A lone tryptophan, set in a glycine-rich loop, was the most distinctive residue of the binding site on this target, a cytochrome c from Pseudomonadota. The binder was a helical miniprotein of 68 residues. All structures and binding outcomes below were predictions, with no experimental measurements behind them.

Target sequence: MQASLRISVVFCALAAAQIASAQDRSSIGAGAEVYQTHCAACHGERLVNTGSTFDLRRLRADERPRFDKATKEGKGQMPAWGGVLSAEEFDQLWAYVRSKADD

Starting binder: QSERDRAFLLAFNRIRIAGSPNMGEETRRAMREAYPDASDEELRRQFERLMREDNPSNADEYIRLYRQ

Predicted structure:
Amino acid sequence: MQASLRISVVFCALAAAQIASAQDRSSIGAGAEVYQTHCAACHGERLVNTGSTFDLRRLRADERPRFDKATKEGKGQMPAWGGVLSAEEFDQLWAYVRSKADD
Amino acid sequence: QSERDRAFLLAFNRIRIAGSPNMGEETRRAMREAYPDASDEELRRQFERLMREDNPSNADEYIRLYRQ
Repeated sequence: MQASLRISVVFCALAAAQIASAQDRSSIGAGAEVYQTHCAACHGERLVNTGSTFDLRRLRADERPRFDKATKEGKGQMPAWGGVLSAEEFDQLWAYVRSKADD
Repeated sequence: QSERDRAFLLAFNRIRIAGSPNMGEETRRAMREAYPDASDEELRRQFERLMREDNPSNADEYIRLYRQ
């Protein structure tokens, strides 16, 4: 009885991890499209920095609030995107940036 | 209503990124395209509202440039 229960719990945990990984890849793909559409002209194709703007790959995992403020409100010559992009698109963009991060 | 606001803000951002010396004229044209039934005075009020809501730190500068 206990051996069967332990095996079942492990299978559920493994399935949940596989679903989360597929959802992460979907968000990264959608984020890459948002990035290409709105960001790549200034920040570089596929986040490969050209040297004239902030290198987004340097953002750390705990810097989501910094990313949100700069993108939503604008910063310097970067215009505000809070009225253009949806909350979902900001999440997808962050997932893409994290997928290429230096850390 | 919010679709028109979003369409204008996207066009505005593209104008800003391009850095054209004619940004005021391009912005007024984008406002007219987004709100085709509005008078020029209504367009100005809508632009001022959008800048104060979306770009509060730069709103005064953008409003001055719009009027030129």

At the start, the binder's first helix carried the interface. Its Arg6 and Leu10 rested on target Val84, Leu9 on target Gly83, and Ile17 on target Trp81. Binder Asn13 lay against target Pro79 and Trp81 and hydrogen-bonded to the backbone of target Ala80. Every substitution was made in the binder, and each variant was compared with the running best.

Arginine in place of Asn58 probably left the binder holding the target far less tightly. This loop asparagine had no steady target contact, yet the variant could not be placed reliably on the target. The contacts did not explain why.

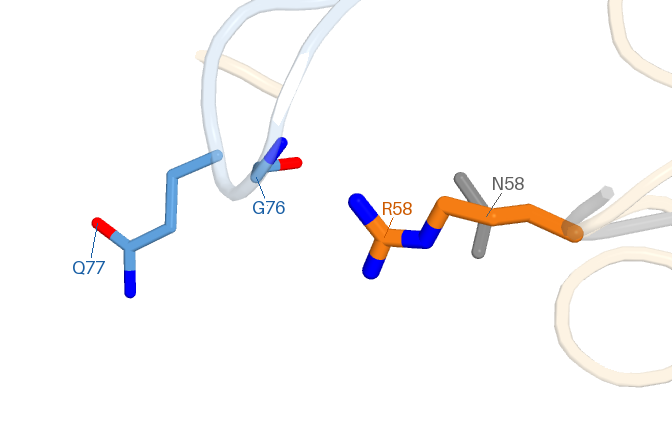
Arginine (orange) in place of Asn58 (gray), overlaid on the earlier pose, with target Gly76 and Gln77 (blue). Dashes in these pictures mark polar contacts in a single prediction; a bond that most other predictions lack is treated as absent in the text.

The variant with phenylalanine in place of Asp54 gave a predicted gain in affinity and became the running best. In the third helix, aspartate had only grazed target Ala80 and Gly83, whereas phenylalanine settled against Gly83. Glycine leaves its backbone exposed, which plausibly suited a flat ring better than a charged carboxylate.

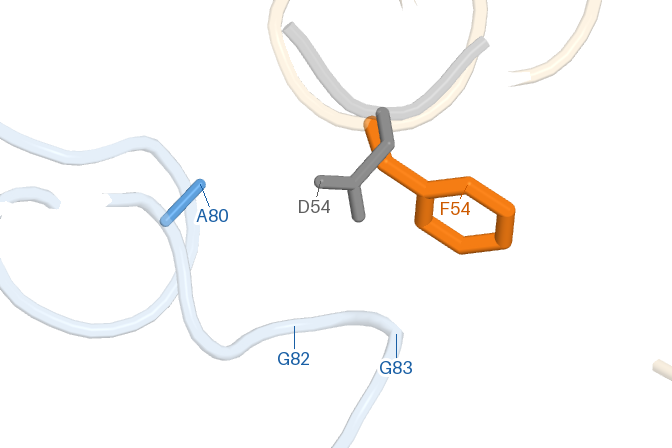
Phenylalanine in place of Asp54, with target Ala80, Gly82 and Gly83.

When serine was introduced in place of Gln1, methionine in place of Leu9, phenylalanine in place of Ile17 and arginine in place of Ser57, the computed verdict was severe impairment. No dependable pose remained. Leu9 had covered target Gly83, and Ile17 target Pro79 and Trp81, so reshaping them may have spoiled the fit, though no substitution was isolated.

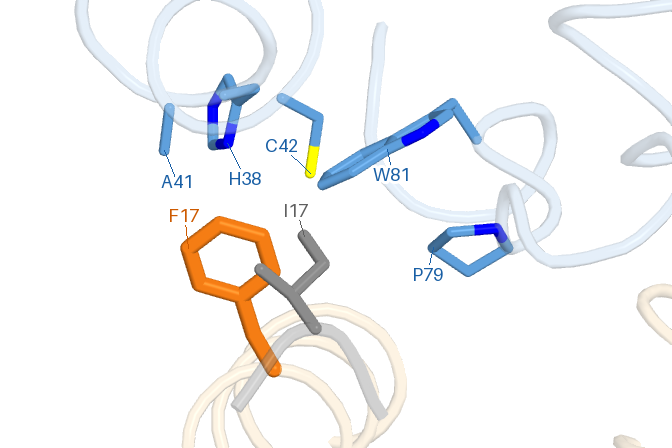
Phenylalanine in place of Ile17, with target His38, Pro79 and Trp81.

Threonine in place of Arg6, tyrosine in place of both Leu10 and Phe54, and methionine in place of Asn55 seemed to hurt predicted binding greatly. In the running best, Arg6 hydrogen-bonded to the backbone of target Val84, and Leu10 leaned on the same valine. With both changed alongside the ring at 54, the binder's position became uncertain.

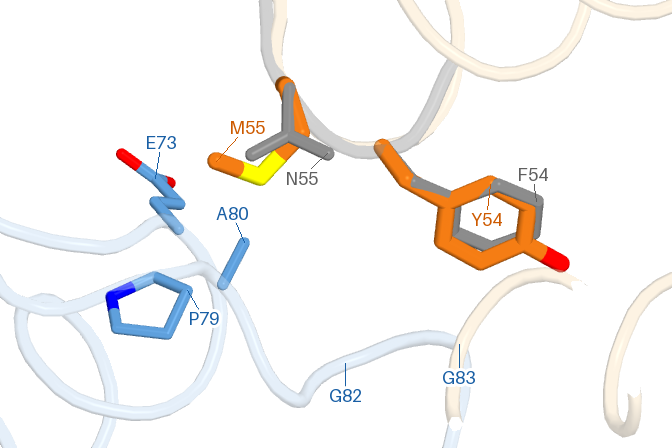
Tyrosine in place of Phe54 and methionine in place of Asn55, overlaid near target Ala80 and Gly83.

Leucine in place of both Gln1 and Ile17, serine in place of Arg6 and isoleucine in place of Leu9 were expected to loosen binding greatly. No clear binding arrangement emerged. Serine may have been too short to reach target Val84, and swapping leucine and isoleucine altered the branching at two packing positions.

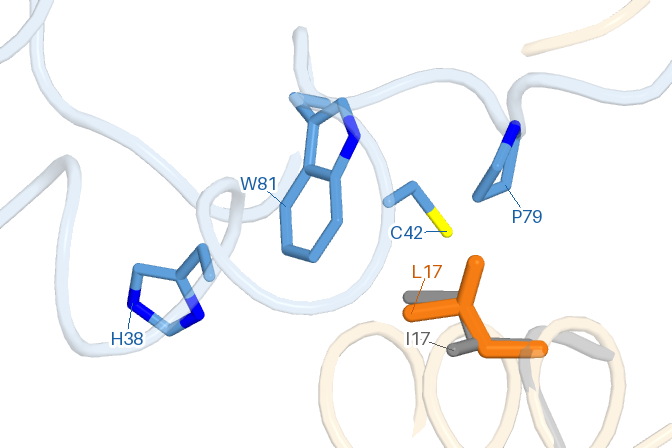
Leucine in place of Ile17, overlaid near target Pro79 and Trp81.

The variant with asparagine in place of both Gln1 and Arg6, lysine in place of Leu9 and tyrosine in place of Phe54 showed a large predicted loss of affinity, without a trustworthy pose. Both side chains covering target Gly83 had become more polar, and the arginine that bonded to target Val84 was gone. Either could have contributed.

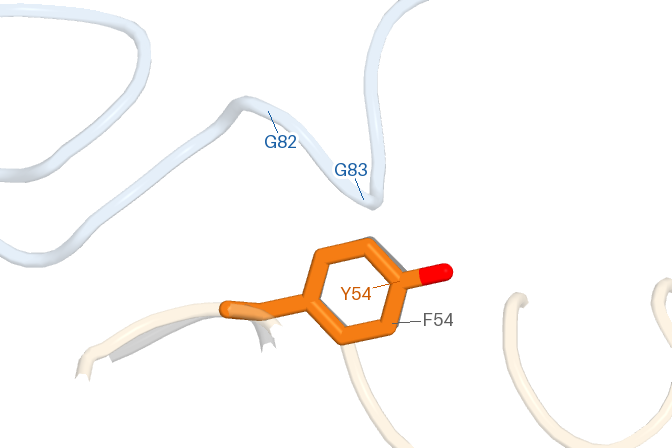
Tyrosine in place of Phe54, overlaid near target Gly82 and Gly83.

With valine in place of Phe54, the modelled verdict was impairment. Valine merely brushed target Lys72 and Ala80 and gave up the packing on target Gly83. Hydrophobicity alone was apparently insufficient without the ring's reach.

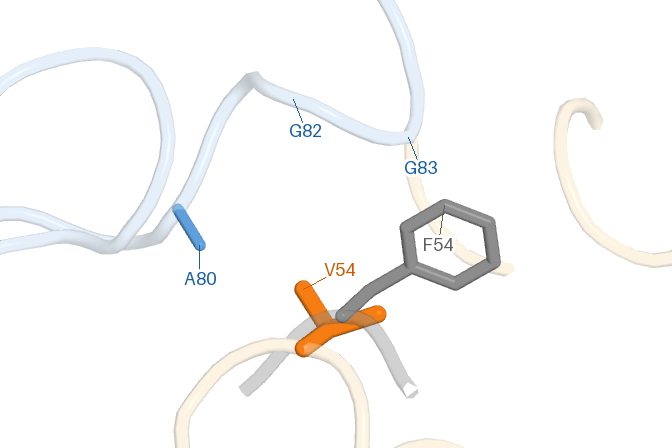
Valine in place of Phe54, with target Ala80, Gly82 and Gly83.

Valine in place of Arg6, isoleucine in place of Leu10 and asparagine in place of both Arg14 and Phe54 seemed very harmful to predicted binding. The variant found no convincing position. Side chains that had met target Val84 and Gly83 changed together, so the blame could not be divided.

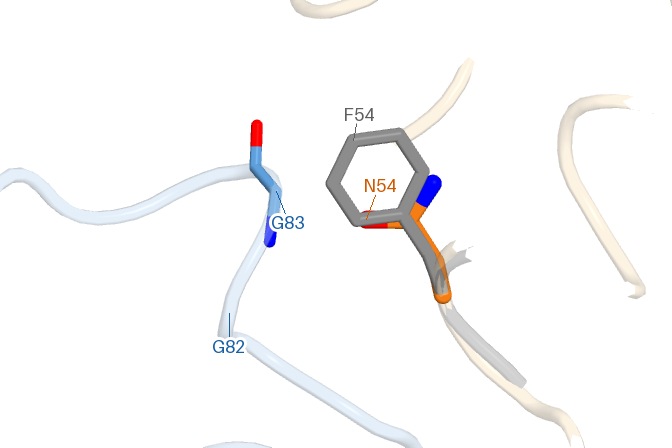
Asparagine in place of Phe54, overlaid near target Gly82 and Gly83.

Proline in place of Arg14 was predicted to leave binding far weaker, and the pose was unresolved. Arginine had only skimmed target Thr37, so little direct contact was at stake. Proline lacks the backbone amide hydrogen that a helix needs, and probably distorted the first helix right beside binder Asn13.

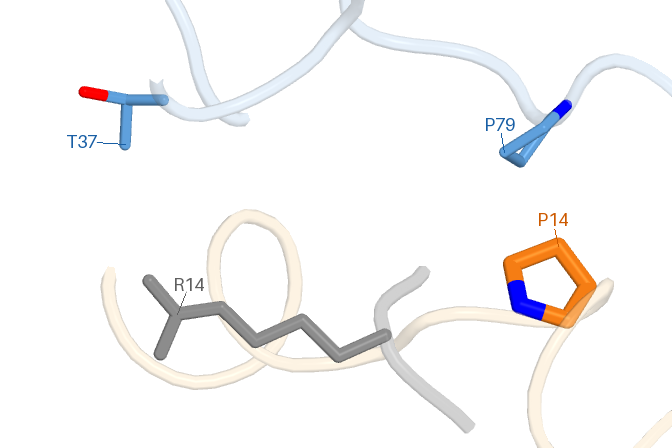
Proline in place of Arg14, overlaid near target Thr37 and Pro79.

The variant with leucine in place of Arg44 came out about level in predicted affinity and was not carried forward. Neither side chain at this third-helix position made lasting contact with the target, which fitted the indifference to charge.

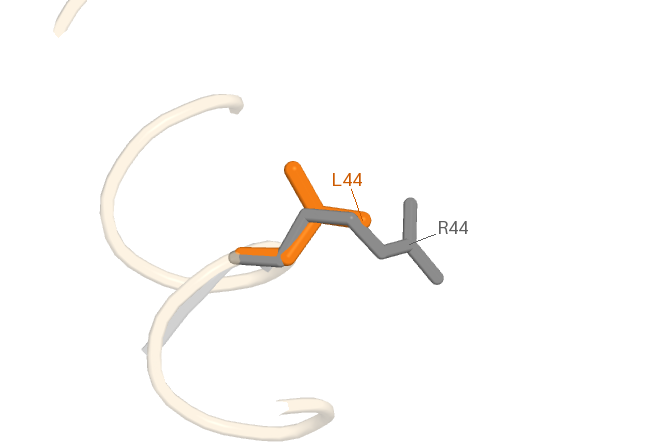
Leucine in place of Arg44, with no target residue near enough to draw.

When leucine was introduced in place of Phe54, the computed verdict was weaker binding. Packing on target Gly83 dwindled to light touches there and on target Lys72, Glu73 and Ala80. Binder Asn55 gained packing on Ala80, and binder Asn58 a hydrogen bond to the backbone of target Gly76, but these did not compensate. Again, a branched side chain seemed a poor substitute for an aromatic face.

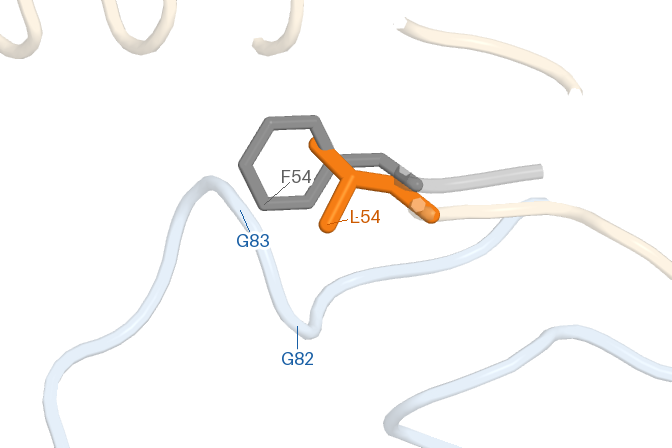
Leucine in place of Phe54, with target Gly82 and Gly83.

Glutamate in place of Arg16 seemed to hurt modelled binding. This first-helix arginine had lightly touched target Gln77 and Pro79, while glutamate lay firmly against Pro79. A negative charge near the proline ring and the loop's carbonyl oxygens may have cost more than the closer contact returned.

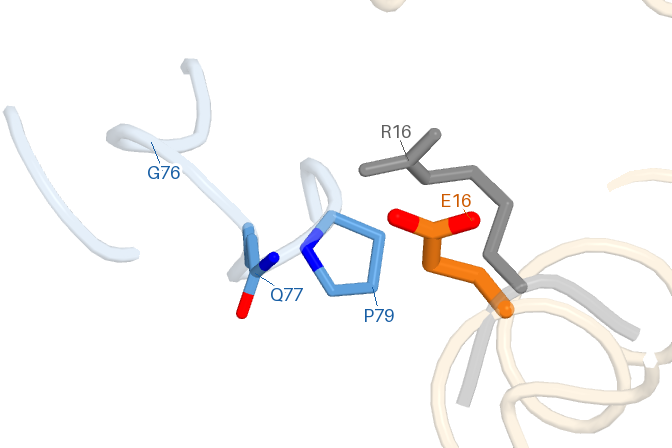
Glutamate in place of Arg16, with target Gly76, Gln77 and Pro79.

Arginine in place of Ile17 left the binder, by prediction, bound far less tightly. Isoleucine had nestled against target Pro79 and Trp81, but arginine lay against target Ala41 and Cys42 instead. The two rings probably favored a compact, nonpolar partner over a long, charged one.

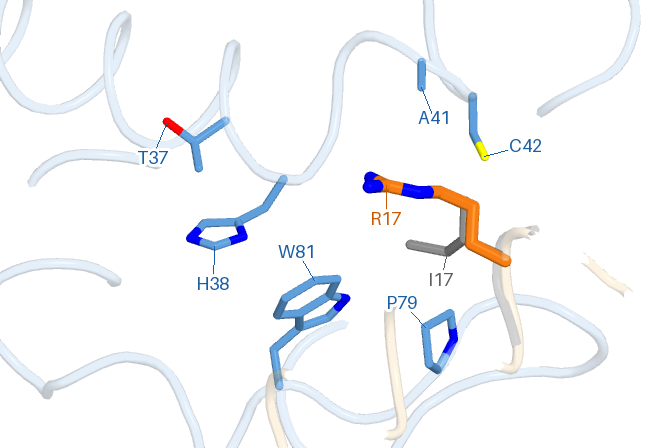
Arginine in place of Ile17, with target Ala41, Cys42, Pro79 and Trp81.

The variant with alanine in place of Arg16 gave roughly unchanged predicted affinity and was not kept. Alanine sat against target Pro79. Binder Asn55 gained packing on target Ala80 and a hydrogen bond to its backbone, while binder Ser57 bonded to the backbone of target Glu73. Arginine thus looked dispensable, suggesting that glutamate's penalty had come from its own chemistry.

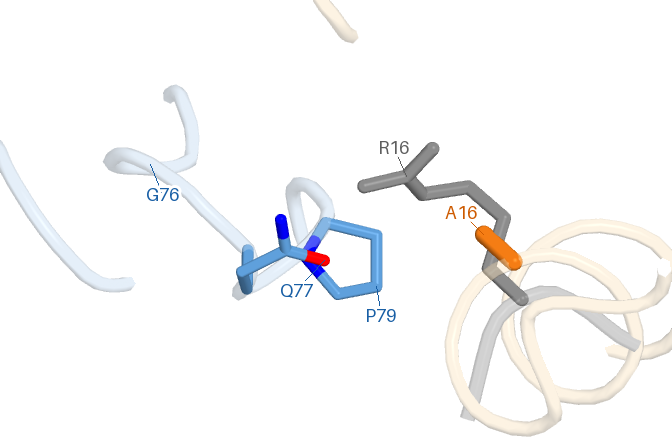
Alanine in place of Arg16, with target Gly76, Gln77 and Pro79.

With isoleucine in place of both Leu9 and Leu10, threonine in place of Ile17 and tyrosine in place of Phe54, the predicted verdict was severe impairment, and no reliable complex emerged. All four positions had packed against the target loop between Pro79 and Val84. Added polarity could have been responsible, as could extra beta-branched residues, which helices accommodate less readily than leucine.

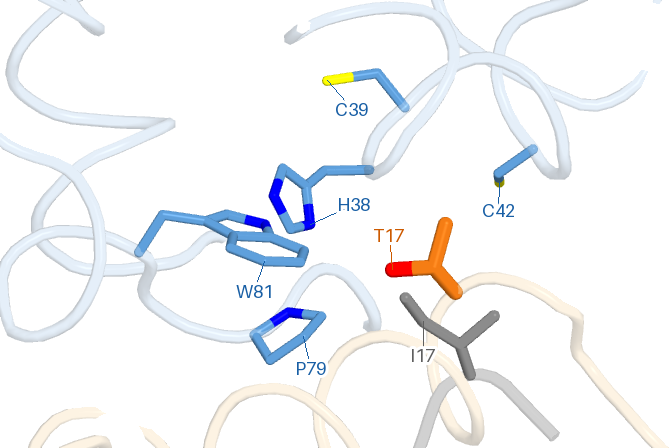
Threonine in place of Ile17, overlaid near target Pro79 and Trp81.

Proline in place of Gln1, leucine in place of Arg44, lysine in place of Gln46 and threonine in place of Phe54 appeared to hurt computed binding. Proline gained a contact with target Gly83, while positions 44 and 46 stayed out of the interface. Threonine lost the ring's packing on Gly83, and binder Arg6 lost its hydrogen bond to target Val84. Given the valine and leucine results, position 54 was the likeliest cause.

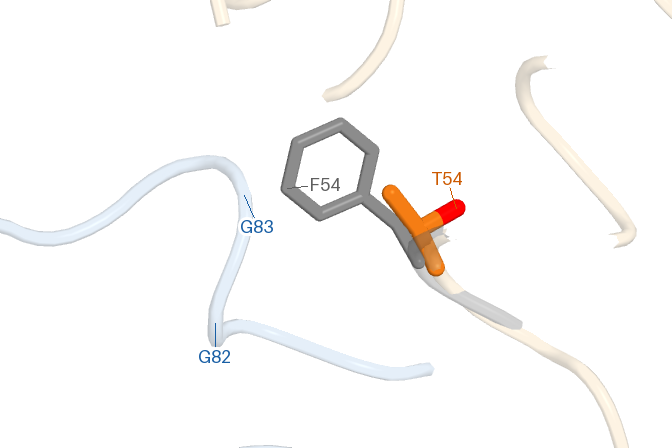
Threonine in place of Phe54, with target Gly82 and Gly83.

Proline in place of Gln1, serine in place of Asn55, glutamate in place of Asp60 and aspartate in place of Tyr62 were predicted to tighten binding, and all four were kept. Unlike glutamine, proline rested on target Gly83. Position 55 still made only glancing contact, and fourth-helix positions 60 and 62 made no steady contact. However, binder Pro56 now met target Glu73, and binder Ser57 formed a backbone-to-backbone hydrogen bond with that glutamate while lying against target Gly74. The binder loop may have seated better, but no single substitution could take the credit.

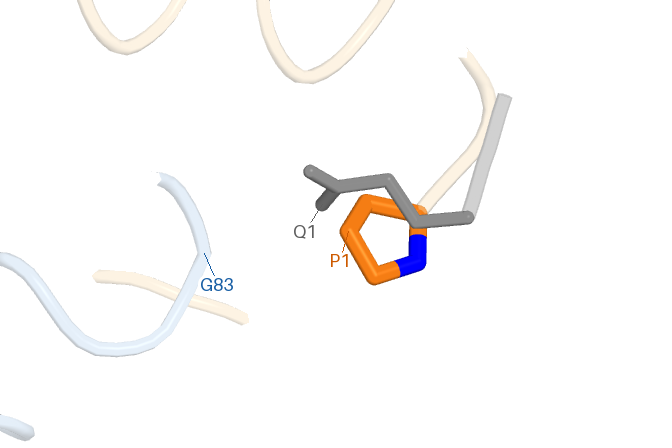
Proline in place of Gln1, with target Gly83.

This variant, combining Phe54 with Pro1, Ser55, Glu60 and Asp62, was the overall best. It was predicted to bind far better than the start, with a confidently modelled interface.

Final binder: PSERDRAFLLAFNRIRIAGSPNMGEETRRAMREAYPDASDEELRRQFERLMREFSPSNAEEDIRLYRQ

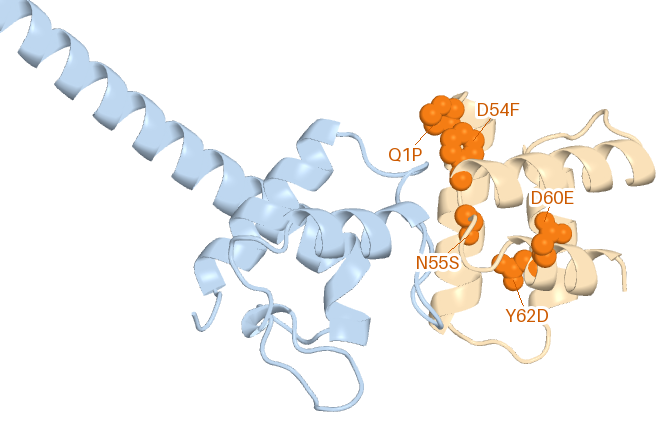
The final complex, with the target pale blue, the binder pale orange and side chains differing from the start as orange spheres.

The predictions favored a binder that covered the target loop with nonpolar side chains and hydrogen-bonded to its backbone. On the first helix, this meant compact, hydrophobic Ile17 on target Pro79 and Trp81, Leu9 on target Gly83, and Leu10 and the long Arg6 on target Val84, although positions 6, 9 and 10 were never varied alone. Binder Asn13, never substituted, supplied a hydrogen bond to target Ala80. Position 54 did best with phenylalanine against target Gly83, where binder Pro1 also lay. Binder Ser57 bonded to the target backbone at Glu73 and Gly74, and binder Asn58 and the replaceable Arg16 did so at Gly76. The predictions argued against smaller side chains at 54, arginine at 17 or 58, glutamate at 16, proline within the first helix, and changing several packing residues at once.